# Designing a minibinder against ribosomal protein bS16

The target is bS16 from Bacteroidota, a protein of the small ribosomal subunit.

Target sequence: MSAKIRLQRHGSKKRPFYFIVVADSRSPRDGKFIQKLGTYNPLTVPATIQLDRQKALEWLSKGATPTDTVRRILSFKGVLYLKHLLRGVKLGLFDDATAMEKFTKWSAEHDAQVRKRQEEASRQRRSRRPMPGRRPEKRAEGSGSEG

Starting binder, 72 residues in length: SNKDEFLDFMEARGLDADDEDEYALGAIAFLTEELDDDAMDAFGELDDGDDDDDESIRRKFERVLEEKDANQ

In silico complex, binder last:
């Protein structure tokens, strides 16, 4: 029995979103699955990805094969990098604490780059021409840690 | 063309079309928001298939866009 990790479409045509699921490779894409690992909502800006990294790692270690799109999501959320770091720990290249430090640093730099690009796109929309029907996203005061 | 529309879609959302991960996120979003179920199904079949020759998500998605252009 081979397991795949793939996106499963949910919601309606007006509110689509995706589950990131582990399913039998013979199951229909939008049918029964074994386990939900997270969600991907493409409608938010920036797109929202919720992913249980530990469960994803466990399934990868069991030989579950991600589709190309899921592999990119796993890469984007750092699961593949974390897998690489944990391999380094297993080989004795560094300990768990160092692996966690490397991952935290990567994650912070990654999030900053994503945020920078989103802010640049929002600034361009305001300075060129607005998108039809929707204004560029407003920035709240204290865009740091405040909601 | 749909490829031009996709690149505009990526720019409007601040997604880096040169980044393979962001390209994939944008491709899914574009298929979902701007195209139709036939395009998403066609892409899903390519994404779900076993690779005979290591075809990338870029080439799979571009194939879908080219087919949509040809049918317009």
């Amino acid at each position: 029995m081979s397991a795949k990790i793939r996106l499963q479409r949910h919601g309606s045509k007006k509110r689509p979103f995706y589950f990131i699921v582990v399913a039998d490779s013979r199951s229909p894409r939008d049918g029964k699955f074994i386990q939900k690992l997270g969600t991907y909502n493409p409608l938010t800006v920036p797109a929202t990805i919720q992913l249980d990294r530990q469960k994803a790692l466990e399934w990868l270690s069991k030989g579950a094969t991600p589709t190309d799109t899921v592999r990119r999501i796993l890469s984007f959320k750092g699961v593949l990098y974390l897998k690489h770091l944990l391999r380094g720990v297993k080989l004795g290249l560094f300990d768990d604490a160092t692996a966690m430090e490397k991952f935290t640093k990567w994650s912070a730099e990654h999030d900053a780059q994503v945020r920078k690009r989103q802010e640049e796109a929002s600034r361009q929309r305001r300075s060129r021409r607005p998108m039809p029907g929707r204004r560029p996203e407003k920035r709240a005061e204290g865009s740091g840690s405040e909601g | 063309s749909n490829k031009d529309e996709f690149l505009d879609f990526m720019e409007a959302r601040g997604l880096d079309a040169d980044d393979e991960d962001e390209y994939a996120l944008g491709a899914i979003a574009f298929l979902t928001e701007e195209l139709d179920d036939d395009a998403m199904d066609a892409f899903g079949e390519l994404d779900d298939g076993d690779d005979d020759d290591d075809e990338s998500i870029r080439r799979k998605f571009e194939r879908v866009l080219e087919e949509k252009d040809a049918n317009q």

The target's site has a largely nonpolar center, including Y18, Y40, I49 and F76, bordered by arginines such as R9, R29, R72, R117 and R125. Every structure and binding outcome here is a computed prediction, not a measurement.

Each variant mutates the incumbent, the best design so far, and is compared with it. Residues belong to the binder unless marked as the target's.

## 1. A12L and E45L

The backbone of A12, in helix 1, hydrogen-bonds to target R125, while E45, in helix 3, forms a salt bridge with target R29. Is predicted binding up, down or flat after A12L and E45L?

Result: Far down. The variant cannot be placed reliably on the target. Losing an acid beside an arginine may contribute, but either leucine could be responsible.

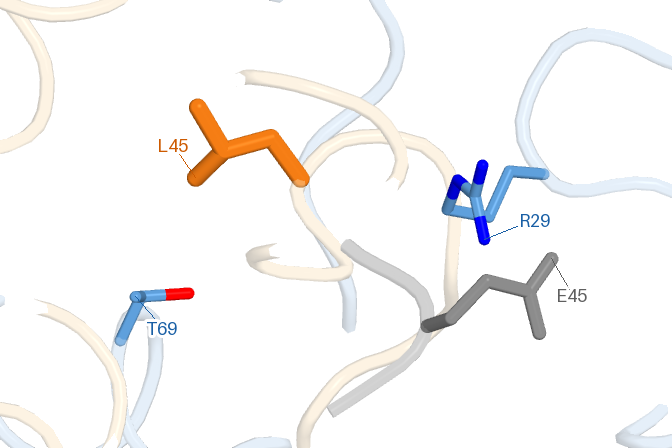
E45L overlaid on the earlier pose near target R29 and T69, with the old side chain gray, the new one orange and target residues blue. Throughout, dashed lines are the polar contacts of just the one model drawn; only those that persist from model to model count as bonds in the text.

## 2. L15Y and G44E

Loop residue L15 makes no lasting contact, and G44 in helix 3 only grazes target R29. Would the binder be expected to bind better or worse after L15Y and G44E?

Result: Better, and both mutations carry forward. E44 forms a salt bridge with target R9 and rests against target R29, while Y15 brushes target Y40, P42, A47 and Q118. An acid between two arginines is a plausible benefit, though the tyrosine may matter too.

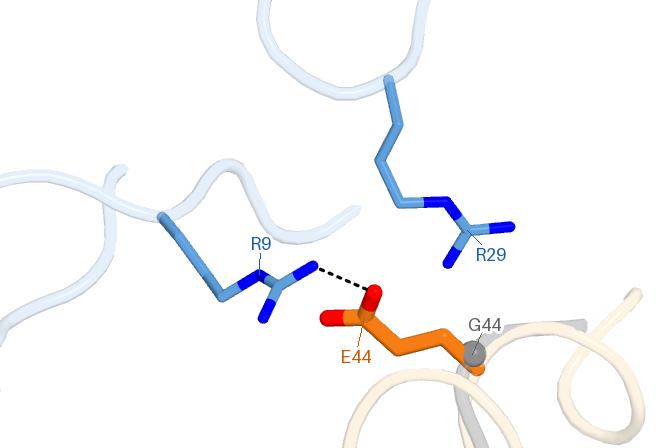
G44E with target R9 and R29.

## 3. D21A and L46M

D21 in helix 2 pairs with target R72 and hydrogen-bonds to target S75 and the backbone of target F76. L46 skims target D68. If D21A and L46M are introduced, is binding predicted to drop?

Result: Yes, sharply, and no dependable binding arrangement emerges. Alanine cannot make the aspartate's polar bonds, which makes D21A the likelier cause, although it is not tested alone.

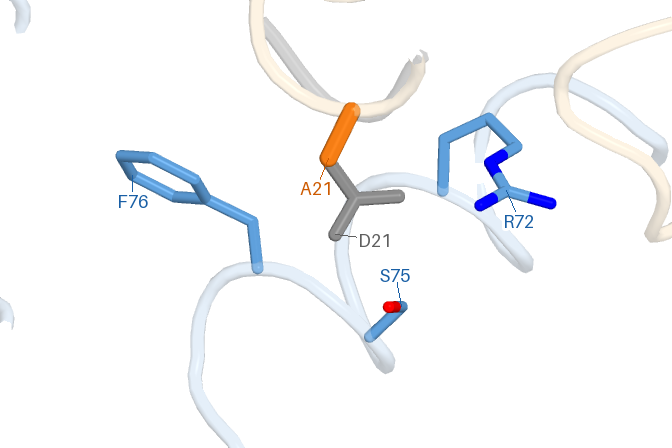
D21A overlaid on the earlier pose, with target R72, S75 and F76.

## 4. D21R and D47H

D21 holds that same polar network, while D47 in helix 3 hydrogen-bonds to the backbone of target D68 and T69. A quick check on D21R with D47H: predicted gain, loss or wash?

Result: A large loss, leaving the binder's position uncertain. Arginine would probably repel target R72, and histidine may fit poorly where a carboxylate accepts backbone hydrogen bonds at the start of a target helix.

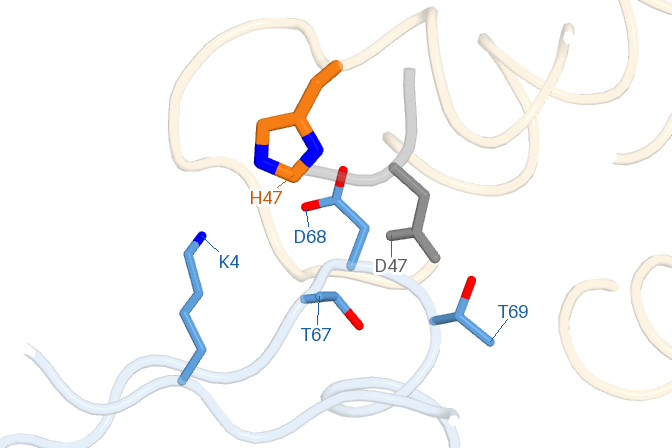
D47H overlaid on the earlier pose, with target K4, T67, D68 and T69.

## 5. Y15E and E44D

Y15 lightly touches the target around P42, and E44 lies between target R9 and R29. In short, what is the expected effect of Y15E and E44D?

Result: Binding is expected to weaken greatly. D44 bridges to both arginines, but E15 makes no lasting contact, and M40, D47 and I57 each lose some packing. The new salt bridges apparently cannot make up for the missing ring or shorter reach.

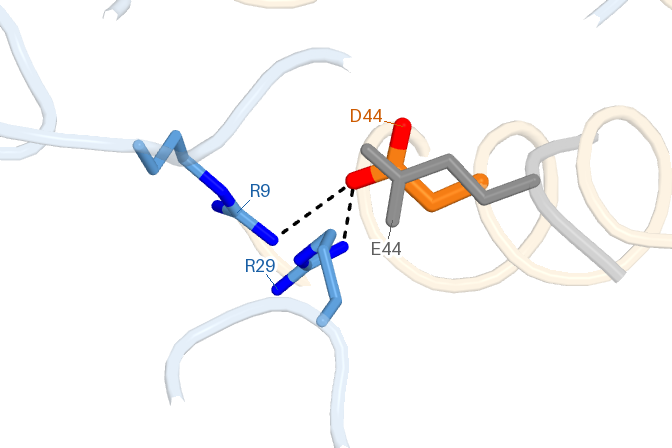
E44D with target R9 and R29.

## 6. E22D and G49A

E22 in helix 2 lies against target F76 and pairs with target R117. Loop residue G49 skims the target around K4 and T67. Is modeled binding up, down or flat after E22D and G49A?

Result: About flat, so the incumbent stays. D22 keeps the salt bridge but leaves target F76, and A49 just reaches target K4. Contacts gained and lost elsewhere may balance out.

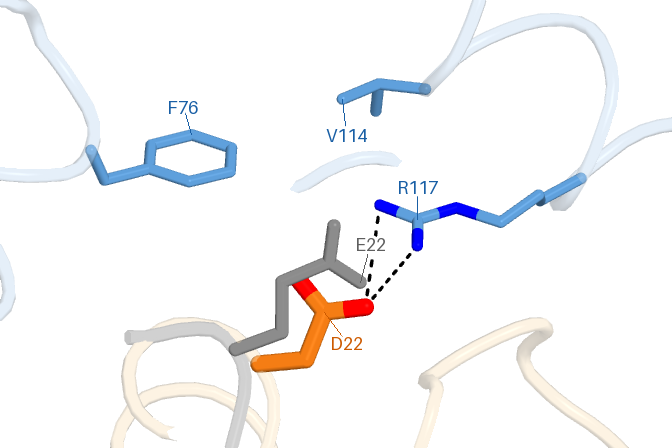
E22D with target F76, V114 and R117.

## 7. D8Y and D16Y

D8 in helix 1 has no regular target partner, while loop residue D16 leans on target R117. Would predicted binding be better or worse after D8Y and D16Y?

Result: Much worse. Y8 remains unengaged and Y16 still meets target R117, but helix 2 loses contacts with target I73 and F76. Removing two acids may weaken attraction to this basic target, though the contacts at the mutated positions explain little.

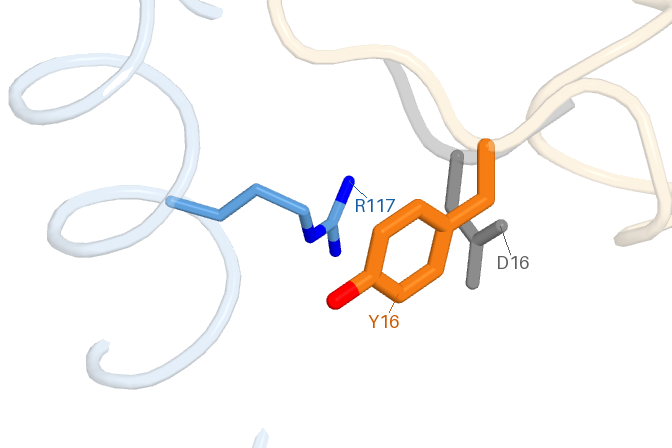
D16Y with target R117.

## 8. G14A and E33Q

The backbone of loop residue G14 hydrogen-bonds to target R117, and E33 in helix 2 touches target L43. With G14A and E33Q, is binding predicted to drop?

Result: Yes, steeply, with no trustworthy model of the complex. The loop may need a backbone shape that glycine adopts easily, or the lost negative charge may matter.

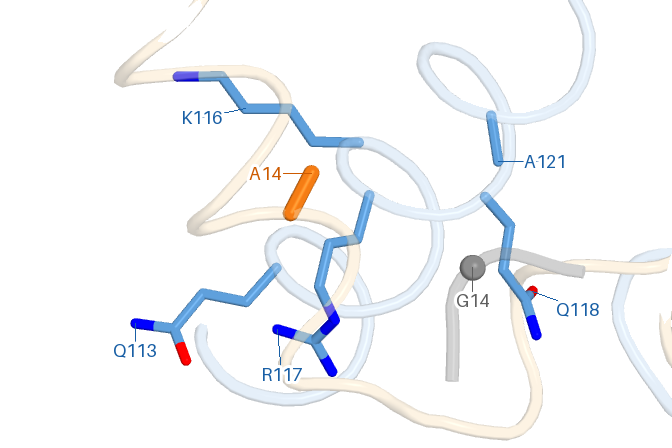
G14A overlaid on the earlier pose, with target R117, Q118 and their neighbors.

## 9. I28A and E44K

I28 in helix 2 nestles among target Y18, Y40 and T69, while E44 pairs with target R9. Do I28A and E44K make a predicted gain, loss or wash?

Result: A heavy loss. A28 reaches only target Y40. K44 finds a salt bridge with target D30 but sits beside the positive target R29. Reduced central packing and charge repulsion probably both hurt.

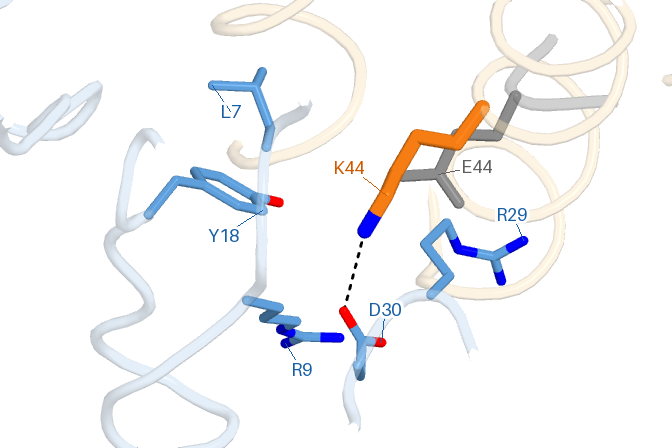
E44K with target R9, R29, D30 and nearby residues.

## 10. D41I and D48E

In helix 3, D41 forms a salt bridge with target R9, and the D48 backbone hydrogen-bonds to target K4. What effect is expected from D41I and D48E?

Result: Much weaker predicted binding, without a convincing docked position. Isoleucine cannot pair with arginine, and the longer acid at position 48 may also fit poorly.

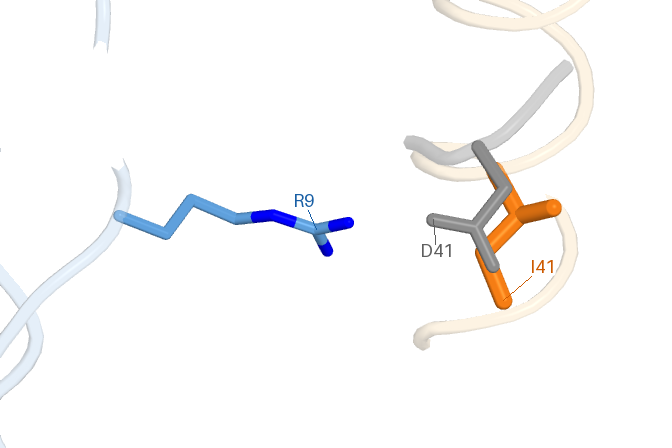
D41I overlaid on the earlier pose, with target R9.

## 11. Y15L and D51I

Y15 brushes target Y40, P42, A47 and Q118, whereas loop residue D51 has no consistent contact. Is computed binding up, down or flat after Y15L and D51I?

Result: Down. Neither new residue engages the target steadily, and L25, D47 and I57 lose some packing. The tyrosine may help seat the binder, though removing an acid clouds that reading.

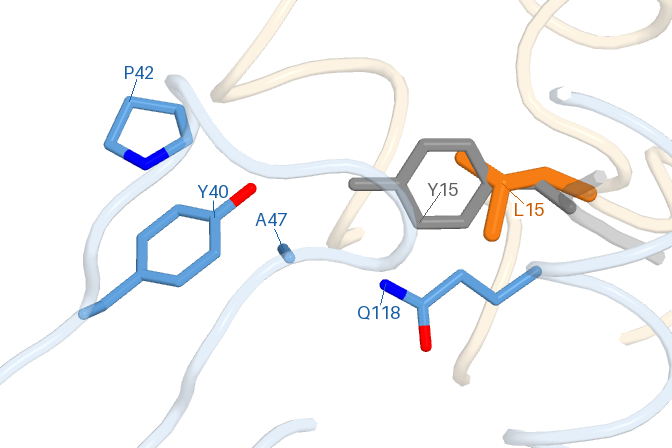
Y15L with target Y40, P42, A47 and Q118.

## 12. A12D and T32N

A12 meets target R125 through packing and a backbone hydrogen bond. T32 in helix 2 touches target P16 and P42 and hydrogen-bonds to target Y18. Should we expect better or worse binding after A12D and T32N?

Result: Better in the prediction, and both mutations join the incumbent. D12 keeps its contacts with target R125 and adds a salt bridge, while N32 retains target P16 and Y18. The added charge pair is a likely contributor, but the two effects are not separated.

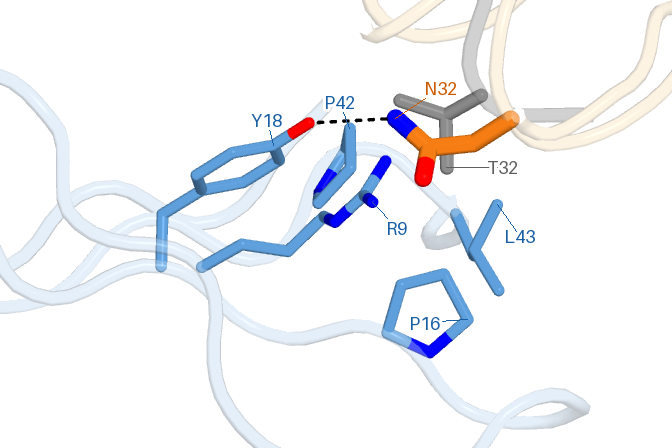
T32N with target R9, P16, Y18, P42 and L43.

## 13. E44M and E45A

In the new incumbent, E44 rests against target R29 and E45 only grazes it. Suppose E44M and E45A are introduced: is binding predicted to drop?

Result: Yes, by a wide margin. The binder shifts, neither new residue holds a contact, and D12 loses its salt bridge with target R125. The two acids may help orient the binder more than their modest contacts suggest.

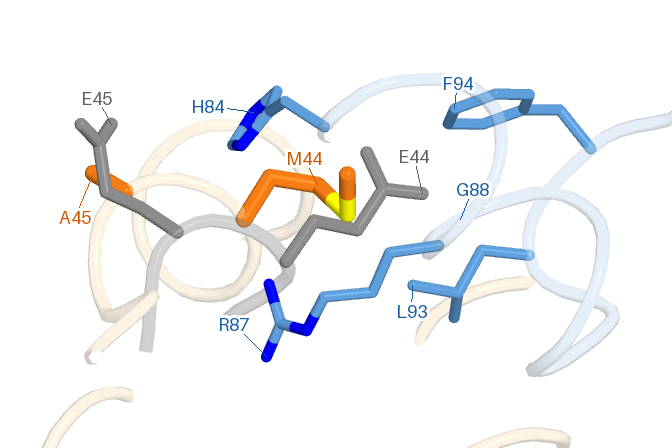
E44M and E45A, with the old binder overlaid on the new pose and target H84, R87, G88, L93 and F94 drawn.

## 14. E20K and D21E

E20 lies against target R72, beside the bonds from D21 to target R72, S75 and F76. Is the prediction for E20K with D21E a gain, loss or wash?

Result: A large loss, and the binding geometry is unresolved. Lysine may repel the arginine, and glutamate may be too long to preserve the aspartate's hydrogen bonds.

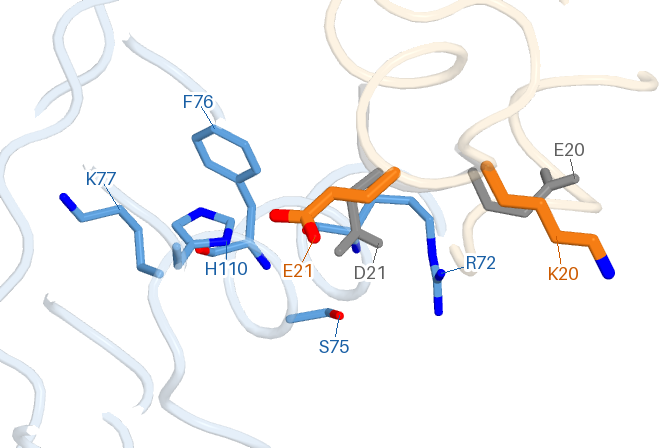
E20K and D21E overlaid on the earlier pose, with target R72, S75, F76, K77 and H110.

## 15. D37I and D48E

D37 in helix 3 just reaches target R9. D48 now pairs with target R6 and touches target R29. Briefly, what are D37I and D48E expected to do?

Result: They are expected to diminish binding greatly, and no reliable complex emerges. Both variants containing D48E fare badly, but each also swaps an acid for isoleucine, so the cause remains open.

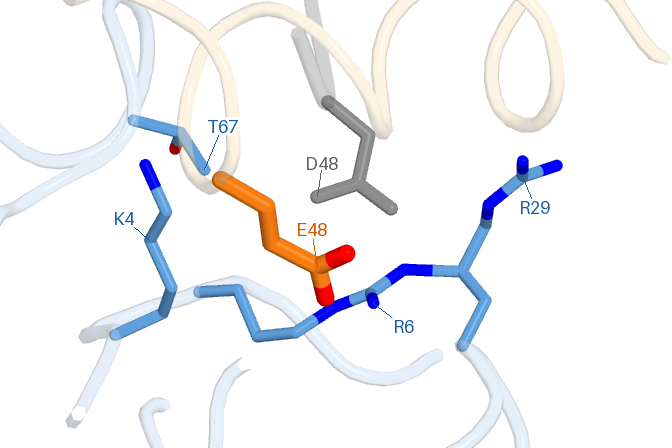
D48E overlaid on the earlier pose, with target K4, R6, R29 and T67.

## 16. Y15F and I28Q

Y15 skims target P42, T44, A47 and Q118, while I28 sits among target Y18, Y40, P42 and T69. Is predicted binding up, down or flat after Y15F and I28Q?

Result: Far down. F15 brushes only target Q118. Q28 touches target L7, Y18 and Y40 and hydrogen-bonds to target Y18, while D12 loses its salt bridge. Burying an amide may cost more than that hydrogen bond repays, and the tyrosine hydroxyl may also be missed.

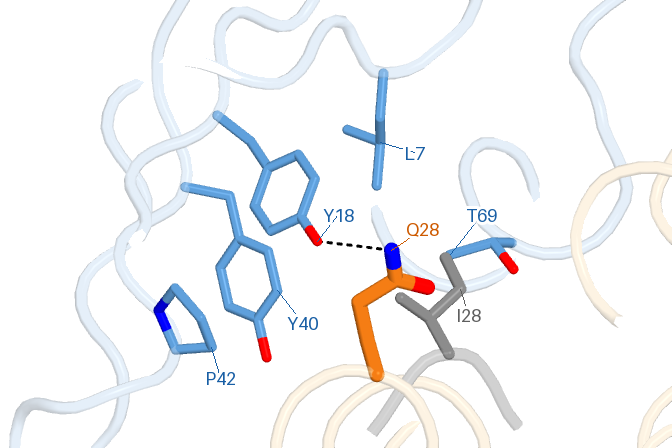
I28Q with target L7, Y18, Y40, P42 and T69.

## What does this target want from a binder?

The best design carries A12D, L15Y, T32N and G44E, and is predicted to bind far better than the start.

Final sequence: SNKDEFLDFMEDRGYDADDEDEYALGAIAFLNEELDDDAMDAFEELDDGDDDDDESIRRKFERVLEEKDANQ

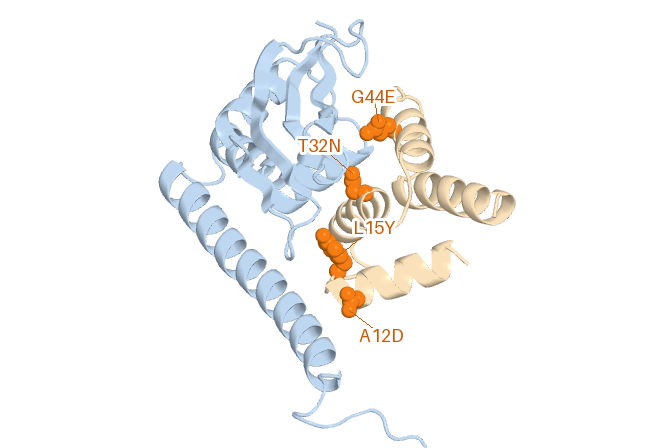
The final complex, with the target pale blue, the binder pale orange and side chains that differ from the start as orange spheres.

The predictions favor a nonpolar center surrounded by acids, although paired mutations leave each position's role an inference. On helix 2, L25 and I28 cover the target's aromatic patch, and a small polar residue at position 32 hydrogen-bonds to target Y18. In the preceding loop, glycine at 14 and tyrosine at 15 appear preferred.

Aspartates suit positions 21 and 47, where they bond to the target's backbone. Other acids face the target's arginines: D12 meets target R125, D16 and E22 target R117, E20 and D21 target R72, D41 target R9, E44 target R29, and D48 target R6.

The predictions argue against making these acids nonpolar or positive, and against making I28 smaller or polar. Even keeping the charge calls for care: a shorter acid seems tolerated at 22, but variants that change the acid's length at 21, 44 or 48 are all predicted to bind far worse.